# Antibody substitutions against L-threonylcarbamoyladenylate synthase

The target is L-threonylcarbamoyladenylate synthase from endosymbiont GvMRE of Glomus versiforme.

Target sequence: MACLIILQKNEITKITYLLQKGEILVLPTDTVYGLALSLKKSEKANLIYQIKQRNKEKPLAVVVSNLKMAKDLGKFDQNALSLLEKYPAGKITLIVPKNSHVSYSYFQKLENIGIRITADKWLKKIVNLVGPLLMTSWNISGCPSFTSPQEGKTNNLIGGVVDGGTLTGKPSLVFDNISKKWIRLN

Starting antibody Fv, numbered sequentially along each chain: VH: QVQLVQSGAEVRKPGASVTVSCKTSGYNFTDYRMVWVRQAPGQGLEWMGVIVFIIDKRYFAQKFKGRVTLTRDTSTSTVFMELSSLRSDDTAIYYCARGGLDSETGEYDQELGFWGQGTLVTVSS VL: DIVMTQSPLSLPVTPGEAASISCRSSQSVVDDDGDTVLDWYLQKPGQSPQLLIYLVSNRHTGVPHRFSGSGSGTEFTLKISRVEAEDVGVYYCMQAVNLQTFGQGTKVEIK

Folding the sequences together gives this model.
């Protein structure tokens, strides 16, 4: 039998160590469980696409802990800032132009970046210690979403699952601030 | 280059089981999902289920839950579909289909770009 | 389950005329990334199905330009601008946003 690697939320040192090593973890978020990879290890992003069976043309979002971190990665014009005030914290992802100094390998061929500022205090702590996270919802493309940590333990590409209980929220809203179009409304 | 070659026609009596194999070649077997679709005589296409190899998960249409088993042999790059408790209305051509569009690797998607040749299963007393 | 409803179910055509096939979904077929996951397949007589159009309007490699897809929301259309004899067969729409579901099929035949 394969060993189950389930982590508790209070194991902060181990969780941050695994992310810093470039492990892909399943983390509880503001809304749903997400697959997470440290942006500093973004050369491993292809493994997330394999796990999800996701089209490589579909970009991943970056989760940050505050607006300063968001502005370091992307250009936030007045419309973007207005949307962050209008919608509940942690519930909107904005696609904005990438700042030119952003040199992470995942973004080498990308002009734009999707950024979500998490409102979850636990996830903020993780991001503050590790830096920005590449994240996407924990599901297989075209298949039902996973709601519990038990479902995430069957794949050797996933380094661990952090138990945040049952999450039944909806994925974040997604607004493309370049084309001025909603990508996802709930 | 991508090929899905299915096993030959089968005849079964009601209440029996049948297994259809789908042997793959020309790509990395574990990188893609495999879908099973059937077509009764004179009828449309009916989605049965999918095996997602990377996470070893299986999903089924509600109609087939409890009767369909999807297994694999990674050493031979072969997927097996077993349908149990056969009824006469299970007479159909059964297809395997791989997700993705690219005959070369690198597209992981739900579009069914590659299909097996089909396997006729006849259920009669 | 997402139900896909096609019309007409039978479409006799004269070669050289246009053909139009409708597909309606019972609910949204937009995925988490904002893509409308609606595909079209053709099954020619005696053959396995083949992909024609993916993501509403993109032609699969090798598909003639006389085939075009369009639509939004829950309403979708496949058009054949000038039907040829080799276009006979059964056309299916398929959603792939929540597992997969085929429409009933539209049989296109030469009258």
């Amino acid at each position: 039998m394969a060993c189950l690697i389930i982590l508790q939320k209070n194991e902060i040192t181990k969780i941050t160590y695994l992310l810093q090593k470039g492990e892909i973890l399943v983390l509880p978020t503001d809304t749903v469980y997400g697959l997470a990879l440290s942006l500093k290890k973004s050369e491993k992003a292809n493994l997330i696409y394999q796990i999800k069976q996701r089209n490589k043309e579909k970009p991943l979002a970056v989760v940050v802990s505050n607006l300063k971190m968001a502005k370091d990665l992307g250009k936030f014009d007045q419309n973007a800032l207005s949307l962050l005030e209008k919608y509940p914290a942690g519930k909107i992802t904005l696609i904005v132009p990438k700042n030119s100094h952003v040199s992470y390998s995942y973004f080498q061929k990308l002009e734009n970046i999707g950024i979500r500022i998490t409102a979850d205090k636990w996830l903020k702590k993780i991001v503050n210690l590790v830096g920005p996270l590449l994240m996407t919802s924990w599901n297989i493309s075209g298949c039902p979403s996973f709601t519990s940590p038990q479902e995430g333990k069957t794949n050797n590409l996933i380094g661990g699952v952090v138990d945040g209980g049952t999450l039944t929220g909806k994925p974040s809203l997604v607004f493309d601030n370049i084309s001025k179009k909603w990508i996802r409304l709930n | 280059q991508v090929q899905l070659v299915q096993s030959g026609a089968e005849v079964r009596k009601p209440g029996a089981s049948v297994t259809v194999s789908c042997k793959t070649s020309g790509y990395n077997f574990t990188d893609y999902r495999m879908v099973w679709v059937r077509q009764a005589p004179g009828q449309g296409l009916e989605w049965m289920g999918v095996i997602v190899f990377i996470i070893d998960k299986r999903y089924f249409a509600q109609k087939f839950k409890g009767r369909v088993t999807l297994t694999r042999d990674t050493s031979t790059s072969t997927v097996f579909m077993e349908l149990s408790s056969l009824r006469s209305d299970d007479t159909a051509i059964y297809y395997c289909a791989r997700g993705g569009l690219d005959s070369e690797t690198g597209e992981y998607d739900q579009e069914l770009g590659f299909w097996g040749q089909g396997t006729l299963v006849t259920v009669s007393s | 389950d997402i139900v896909m409803t096609q019309s007409p179910l039978s479409l006799p055509v004269t070669p050289g005329e246009a053909a139009s096939i409708s597909c309606r979904s019972s609910q949204s077929v937009v995925d988490d990334d904002g893509d409308t996951v609606l595909d079209w397949y053709l099954q020619k007589p005696g053959q396995s199905p083949q992909l024609l159009i993916y993501l509403v309007s993109n032609r699969h490699t090798g598909v003639p330009h006389r085939f075009s897809g369009s639509g939004s929301g829950t309403e979708f259309t496949l058009k054949i601008s000038r039907v040829e004899a080799e276009d006979v067969g059964v056309y299916y729409c398929m959603q792939a946003v929540n597992l997969q579901t085929f429409g009933q099929g539209t049989k296109v035949e030469i009258k």

Every structure and binding outcome described here is a computational prediction, not a measurement.

## Heavy-chain loops and CDR-L3

The first mutant combines H:Glu107Tyr, L:Ala96Pro and L:Leu99Ser (H: and L: mark the heavy and light chains; unprefixed residues are the target's). H:Glu107 grazes Asn55 and L:Ala96 grazes Gly142, while L:Leu99 rests against Cys143 and Pro144 and makes a backbone hydrogen bond with Gly142. The mutant is a poorer predicted binder than the starting design. It cannot be placed reliably on the target, and no single substitution can be blamed.

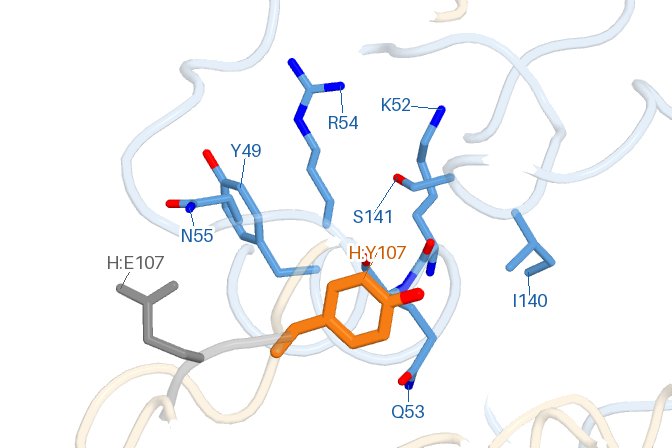
H:Glu107Tyr overlaid on the earlier pose near Gln53, Arg54 and Asn55, with the old side chain gray, the new one orange and target residues blue. Throughout, dashed lines are the polar contacts of just the one model drawn; the discussion ignores those that don't recur across predictions.

Next come H:Asp31Tyr, H:Arg33Met and H:Gly106Leu. H:Asp31 has a backbone hydrogen bond to Gln53, H:Arg33 lies against Gln53 and hydrogen-bonds to the Ser141 backbone, and H:Gly106 brushes Lys56. The combination is expected to reduce affinity. Its binding mode is uncertain, though methionine could not replace arginine as a hydrogen-bond donor.

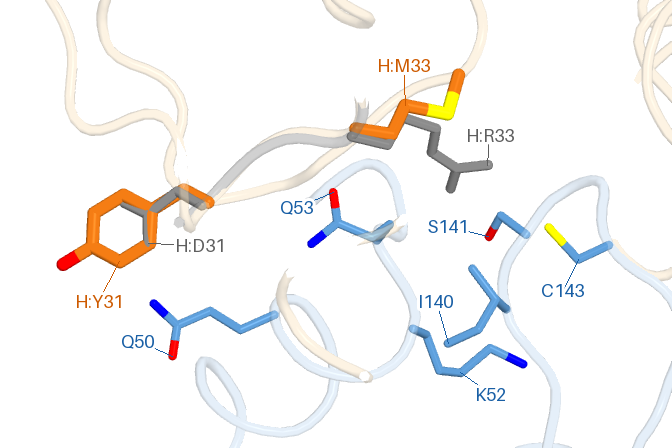
H:Arg33Met and H:Asp31Tyr overlaid on the earlier pose, near Gln53 and Ser141.

## Charged and polar residues of the first and third loops

L:Asp33Glu lengthens a CDR-L1 side chain that forms salt bridges with Arg54 and Lys58. This mutant is inferior by the score, and its placement is unresolved. Since the charge is unchanged, the shorter reach of aspartate may be what suits this basic patch.

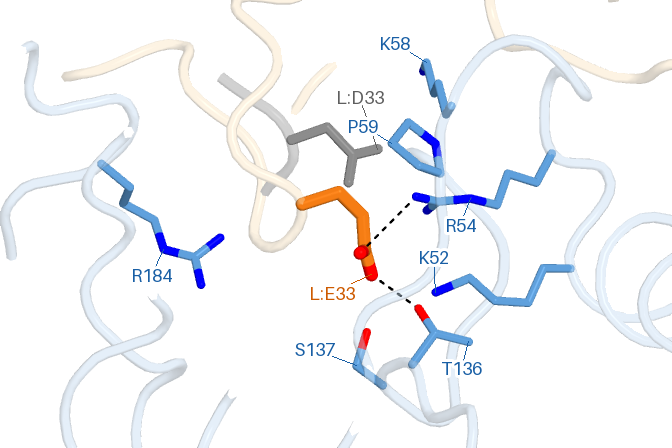
L:Asp33Glu near Arg54 and Lys58.

H:Arg33His changes only the CDR-H1 arginine that spans Gln53 and Ser141. The result is a poorer predicted binder with no dependable pose. Histidine is shorter and mostly neutral, so it probably cannot link the two target loops.

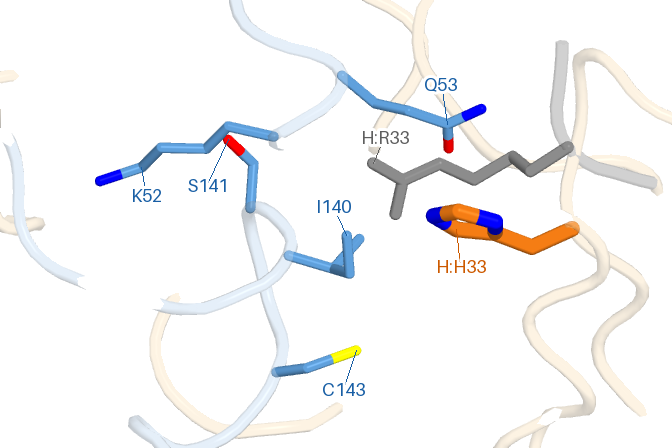
H:Arg33His near Gln53 and Ser141.

L:Asp31Lys reverses the charge of another salt-bridge partner of Lys58. It is expected to reduce affinity. The modelled complex is unreliable, but putting one lysine beside another plausibly turns attraction into repulsion.

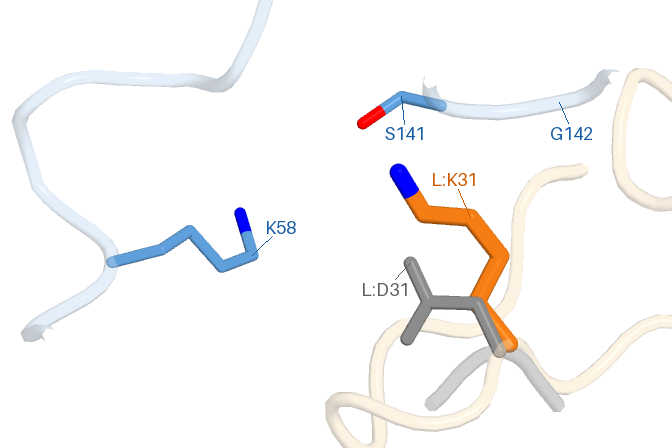
L:Asp31Lys near Lys58.

In CDR-L3, L:Asn98Asp adds a negative charge to a residue in light contact with Gly142 and Pro144. By the score it is inferior, and no clear binding mode emerges. Neither neighbor offers a countercharge, although such faint contacts explain little.

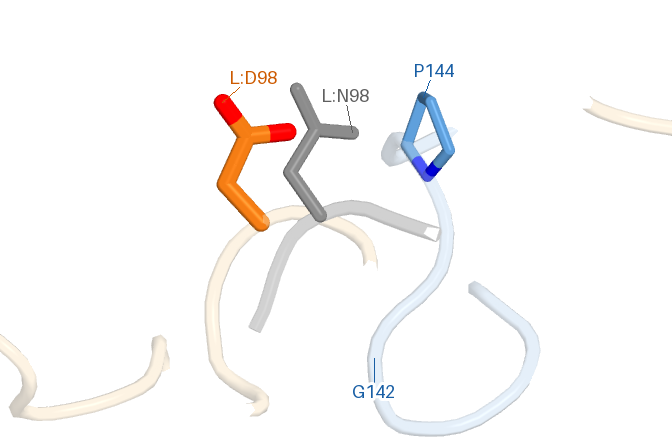
L:Asn98Asp near Gly142 and Pro144.

## CDR-H2 and CDR-H3

H:Ile55Val trims a residue that touches Ile140 and Asn155 and makes a backbone hydrogen bond to Thr154. The mutant is a better predicted binder and becomes the running best. Valine keeps only the Ile140 contact, so the contacts do not account for the gain.

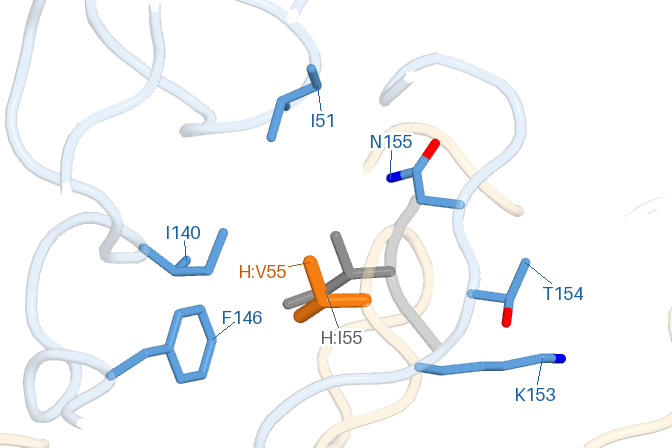
H:Ile55Val near Ile140, Thr154 and Asn155.

On that background, H:Asp109Phe replaces a residue hydrogen-bonded to Asn55. This is expected to enhance affinity and is carried forward. The ring settles against Gln53 and Arg54, while H:Tyr108 loses its hold on Gln50 and Gln53, and H:Glu107 comes near the like-charged Glu57. Long polar side chains have nonpolar stems, and covering them may be worth more than the lost hydrogen bond.

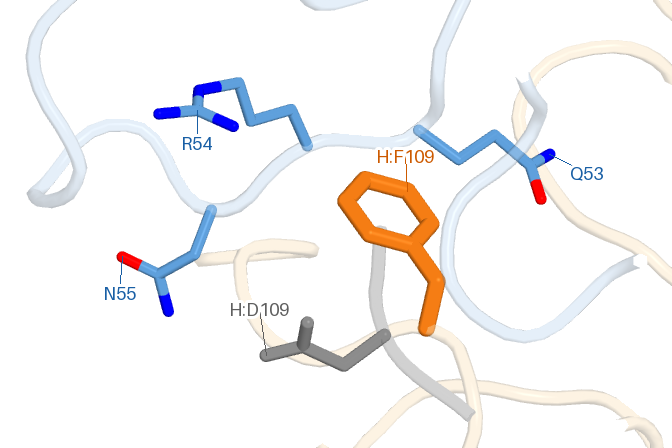
H:Asp109Phe near Gln53, Arg54 and Asn55.

H:Ile54Lys, H:Lys57Arg and L:Gly34Pro arrive together. In the running best, H:Ile54 nestles against Gln50, Ile51 and Leu157, H:Lys57 leans on Phe146, and L:Gly34 skims Ile183. The mutant is a far poorer predicted binder and has no trustworthy pose. A charge among the largely nonpolar neighbors of H:Ile54 could be costly, as could a proline stiffening CDR-L1.

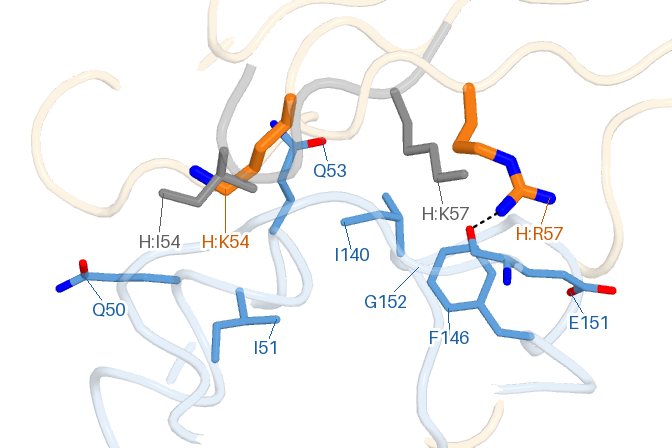
H:Lys57Arg and H:Ile54Lys near Gln50, Ile51 and Phe146.

H:Thr105Gly removes a CDR-H3 side chain that has no lasting contact with the target. It is inferior by the score. Glycine makes no steady contact either, leaving the decline unexplained.

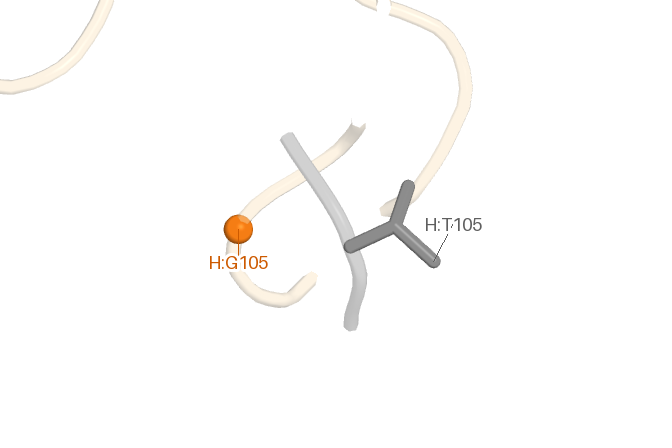
H:Thr105Gly, with no target residue near enough to be drawn.

Another mutant joins H:Arg33Val, H:Val52Tyr and L:Asp32Ser. Here H:Arg33 hydrogen-bonds to Gln53 and the Ser141 backbone, H:Val52 touches Ile140, and L:Asp32 meets Arg184, partly through a backbone hydrogen bond. The set is expected to reduce affinity sharply. The pose is doubtful and the causes cannot be separated, but the result fits the earlier replacements of H:Arg33.

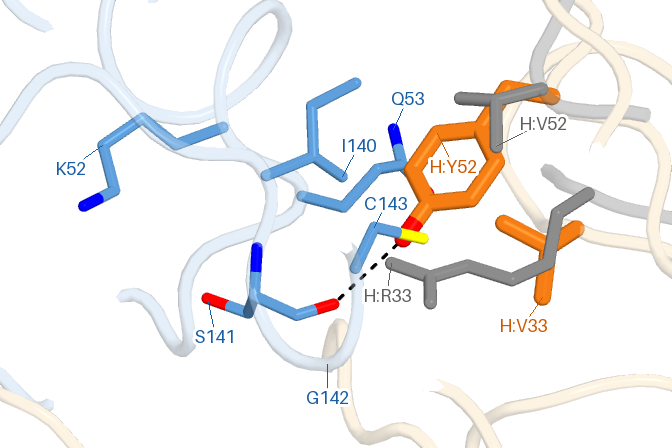
H:Val52Tyr and H:Arg33Val near Gln53, Ile140 and Ser141.

H:Tyr108Ser shrinks a residue that now only brushes Asn55. Predicted affinity is essentially unchanged, and the running best keeps its tyrosine. Serine makes no stable contact, and H:Gln110 slips away from Gly142. The tyrosine ring apparently contributes little with H:Phe109 beside it.

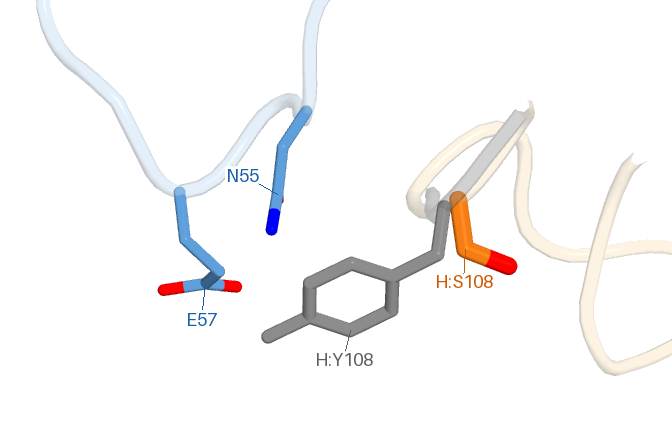
H:Tyr108Ser near Asn55 and Glu57.

## Around the target loop from Ile140 to Phe146

H:Lys57Phe, H:Gln110Leu and L:Leu99Phe all face this loop. H:Lys57 touches Phe146, H:Gln110 lies along Ser141 and Gly142, and L:Leu99 covers Cys143 and Pro144 while bonding to the Gly142 backbone. The mutant is superior by the score, and all three substitutions join the running best.

H:Phe57 reaches Ile140 and Cys143 as well as Phe146. H:Leu110 and L:Phe99 keep their predecessors' contacts, while H:Tyr59 loses Cys143 and Pro144. Hydrophobic side chains seem to suit this largely nonpolar surface, though the credit cannot be divided among them.

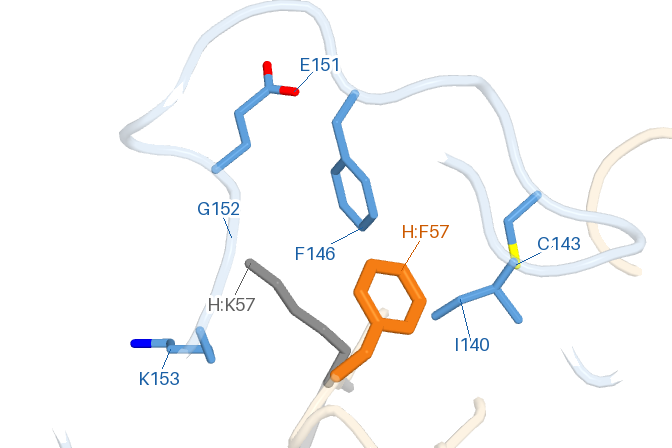
H:Lys57Phe near Ile140, Cys143 and Phe146.

H:Thr105Gly is then tried alongside L:Val97Tyr and L:Phe99Tyr. H:Thr105 still has no steady partner, L:Val97 grazes Gly142, and L:Phe99 holds Gly142, Cys143 and Pro144. Together they are expected to enhance affinity, giving a new running best.

L:Tyr99 preserves the phenylalanine's contacts, and L:Tyr97 only skims Gly142 and Cys143. H:Gly105 now makes a backbone hydrogen bond to Lys56, and H:Glu107 gains one to Asn55 along with contact with Lys56. Glycine may let CDR-H3 bend toward the target, but alone it scored lower on an earlier background, so any benefit would depend on context.

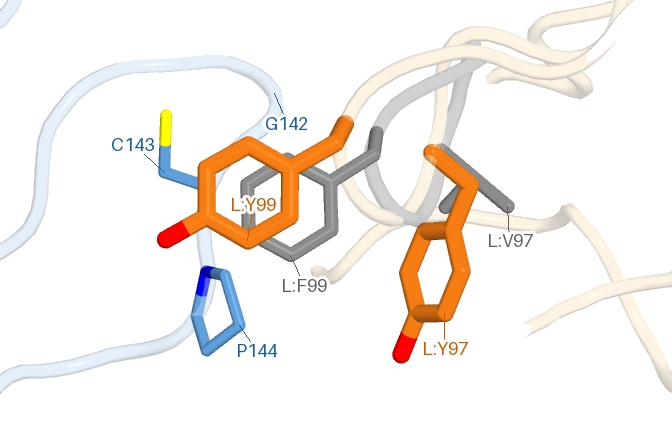
L:Phe99Tyr and L:Val97Tyr near Gly142, Cys143 and Pro144.

L:Tyr97His swaps the ring that skims Gly142 and Cys143. The mutant is about level by the score, and tyrosine stays. Histidine makes the same faint contacts, which suggests a tolerant position at the rim.

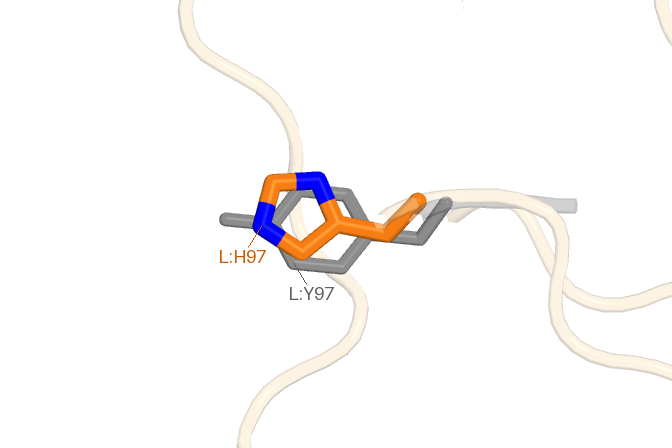
L:Tyr97His, with no target residue close enough to be shown.

L:Tyr99Arg puts a charge in place of the ring covering Cys143 and Pro144, at the residue whose backbone bonds to Gly142. It yields a far poorer predicted binder. Arginine keeps the backbone bond but loses the side-chain packing. H:Tyr59 regains Cys143 and Pro144, and H:Glu107 loses contact with Lys56. The backbone bond alone appears insufficient: this spot seems to need the nonpolar surface that leucine, phenylalanine and tyrosine all supply.

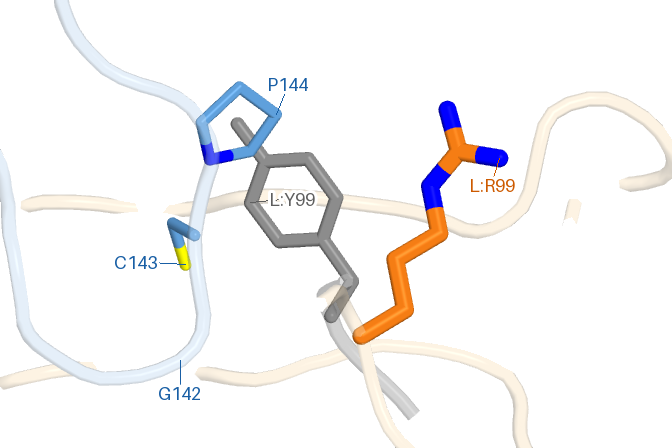
L:Tyr99Arg near Gly142, Cys143 and Pro144.

## The whole interface

The best design overall carries H:Ile55Val, H:Lys57Phe, H:Thr105Gly, H:Asp109Phe, H:Gln110Leu, L:Val97Tyr and L:Leu99Tyr. It is a far better predicted binder than the starting antibody, and its interface is modelled with confidence.

Final sequences: VH: QVQLVQSGAEVRKPGASVTVSCKTSGYNFTDYRMVWVRQAPGQGLEWMGVIVFIVDFRYFAQKFKGRVTLTRDTSTSTVFMELSSLRSDDTAIYYCARGGLDSEGGEYFLELGFWGQGTLVTVSS VL: DIVMTQSPLSLPVTPGEAASISCRSSQSVVDDDGDTVLDWYLQKPGQSPQLLIYLVSNRHTGVPHRFSGSGSGTEFTLKISRVEAEDVGVYYCMQAYNYQTFGQGTKVEIK

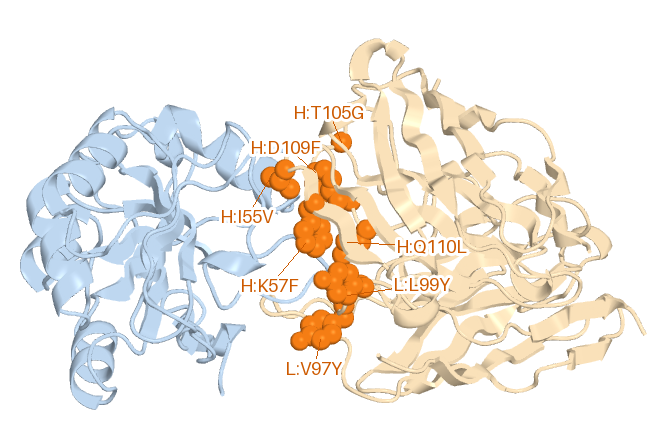
The whole final complex, with the target pale blue, the antibody pale orange and side chains that differ from the start as orange spheres.

The predictions favor a binder that covers the loop from Ile140 to Phe146 with aromatic and nonpolar side chains. H:Phe57 meets Ile140, Cys143 and Phe146, H:Leu110 meets Gly142, and L:Tyr99 covers Cys143 and Pro144 while bonding to the Gly142 backbone.

Along the stretch from Gln50 to Lys58, they favor a mixture. L:Asp31, L:Asp33 and L:Asp35 pair with Lys58, and L:Asp33 also with Arg54. H:Phe109 lies against Gln53 and Arg54, the CDR-H3 backbone bonds to Asn55 and Lys56, and the aliphatic H:Ile54 and H:Val55 touch Gln50 and Ile51. H:Arg33 ties the two regions together through Gln53 and Ser141.

The predictions argue against replacing H:Arg33, reversing the charge of L:Asp31, lengthening L:Asp33, or introducing aspartate at L:98 or arginine at L:99. H:108 and L:97 appear to leave more room for variation.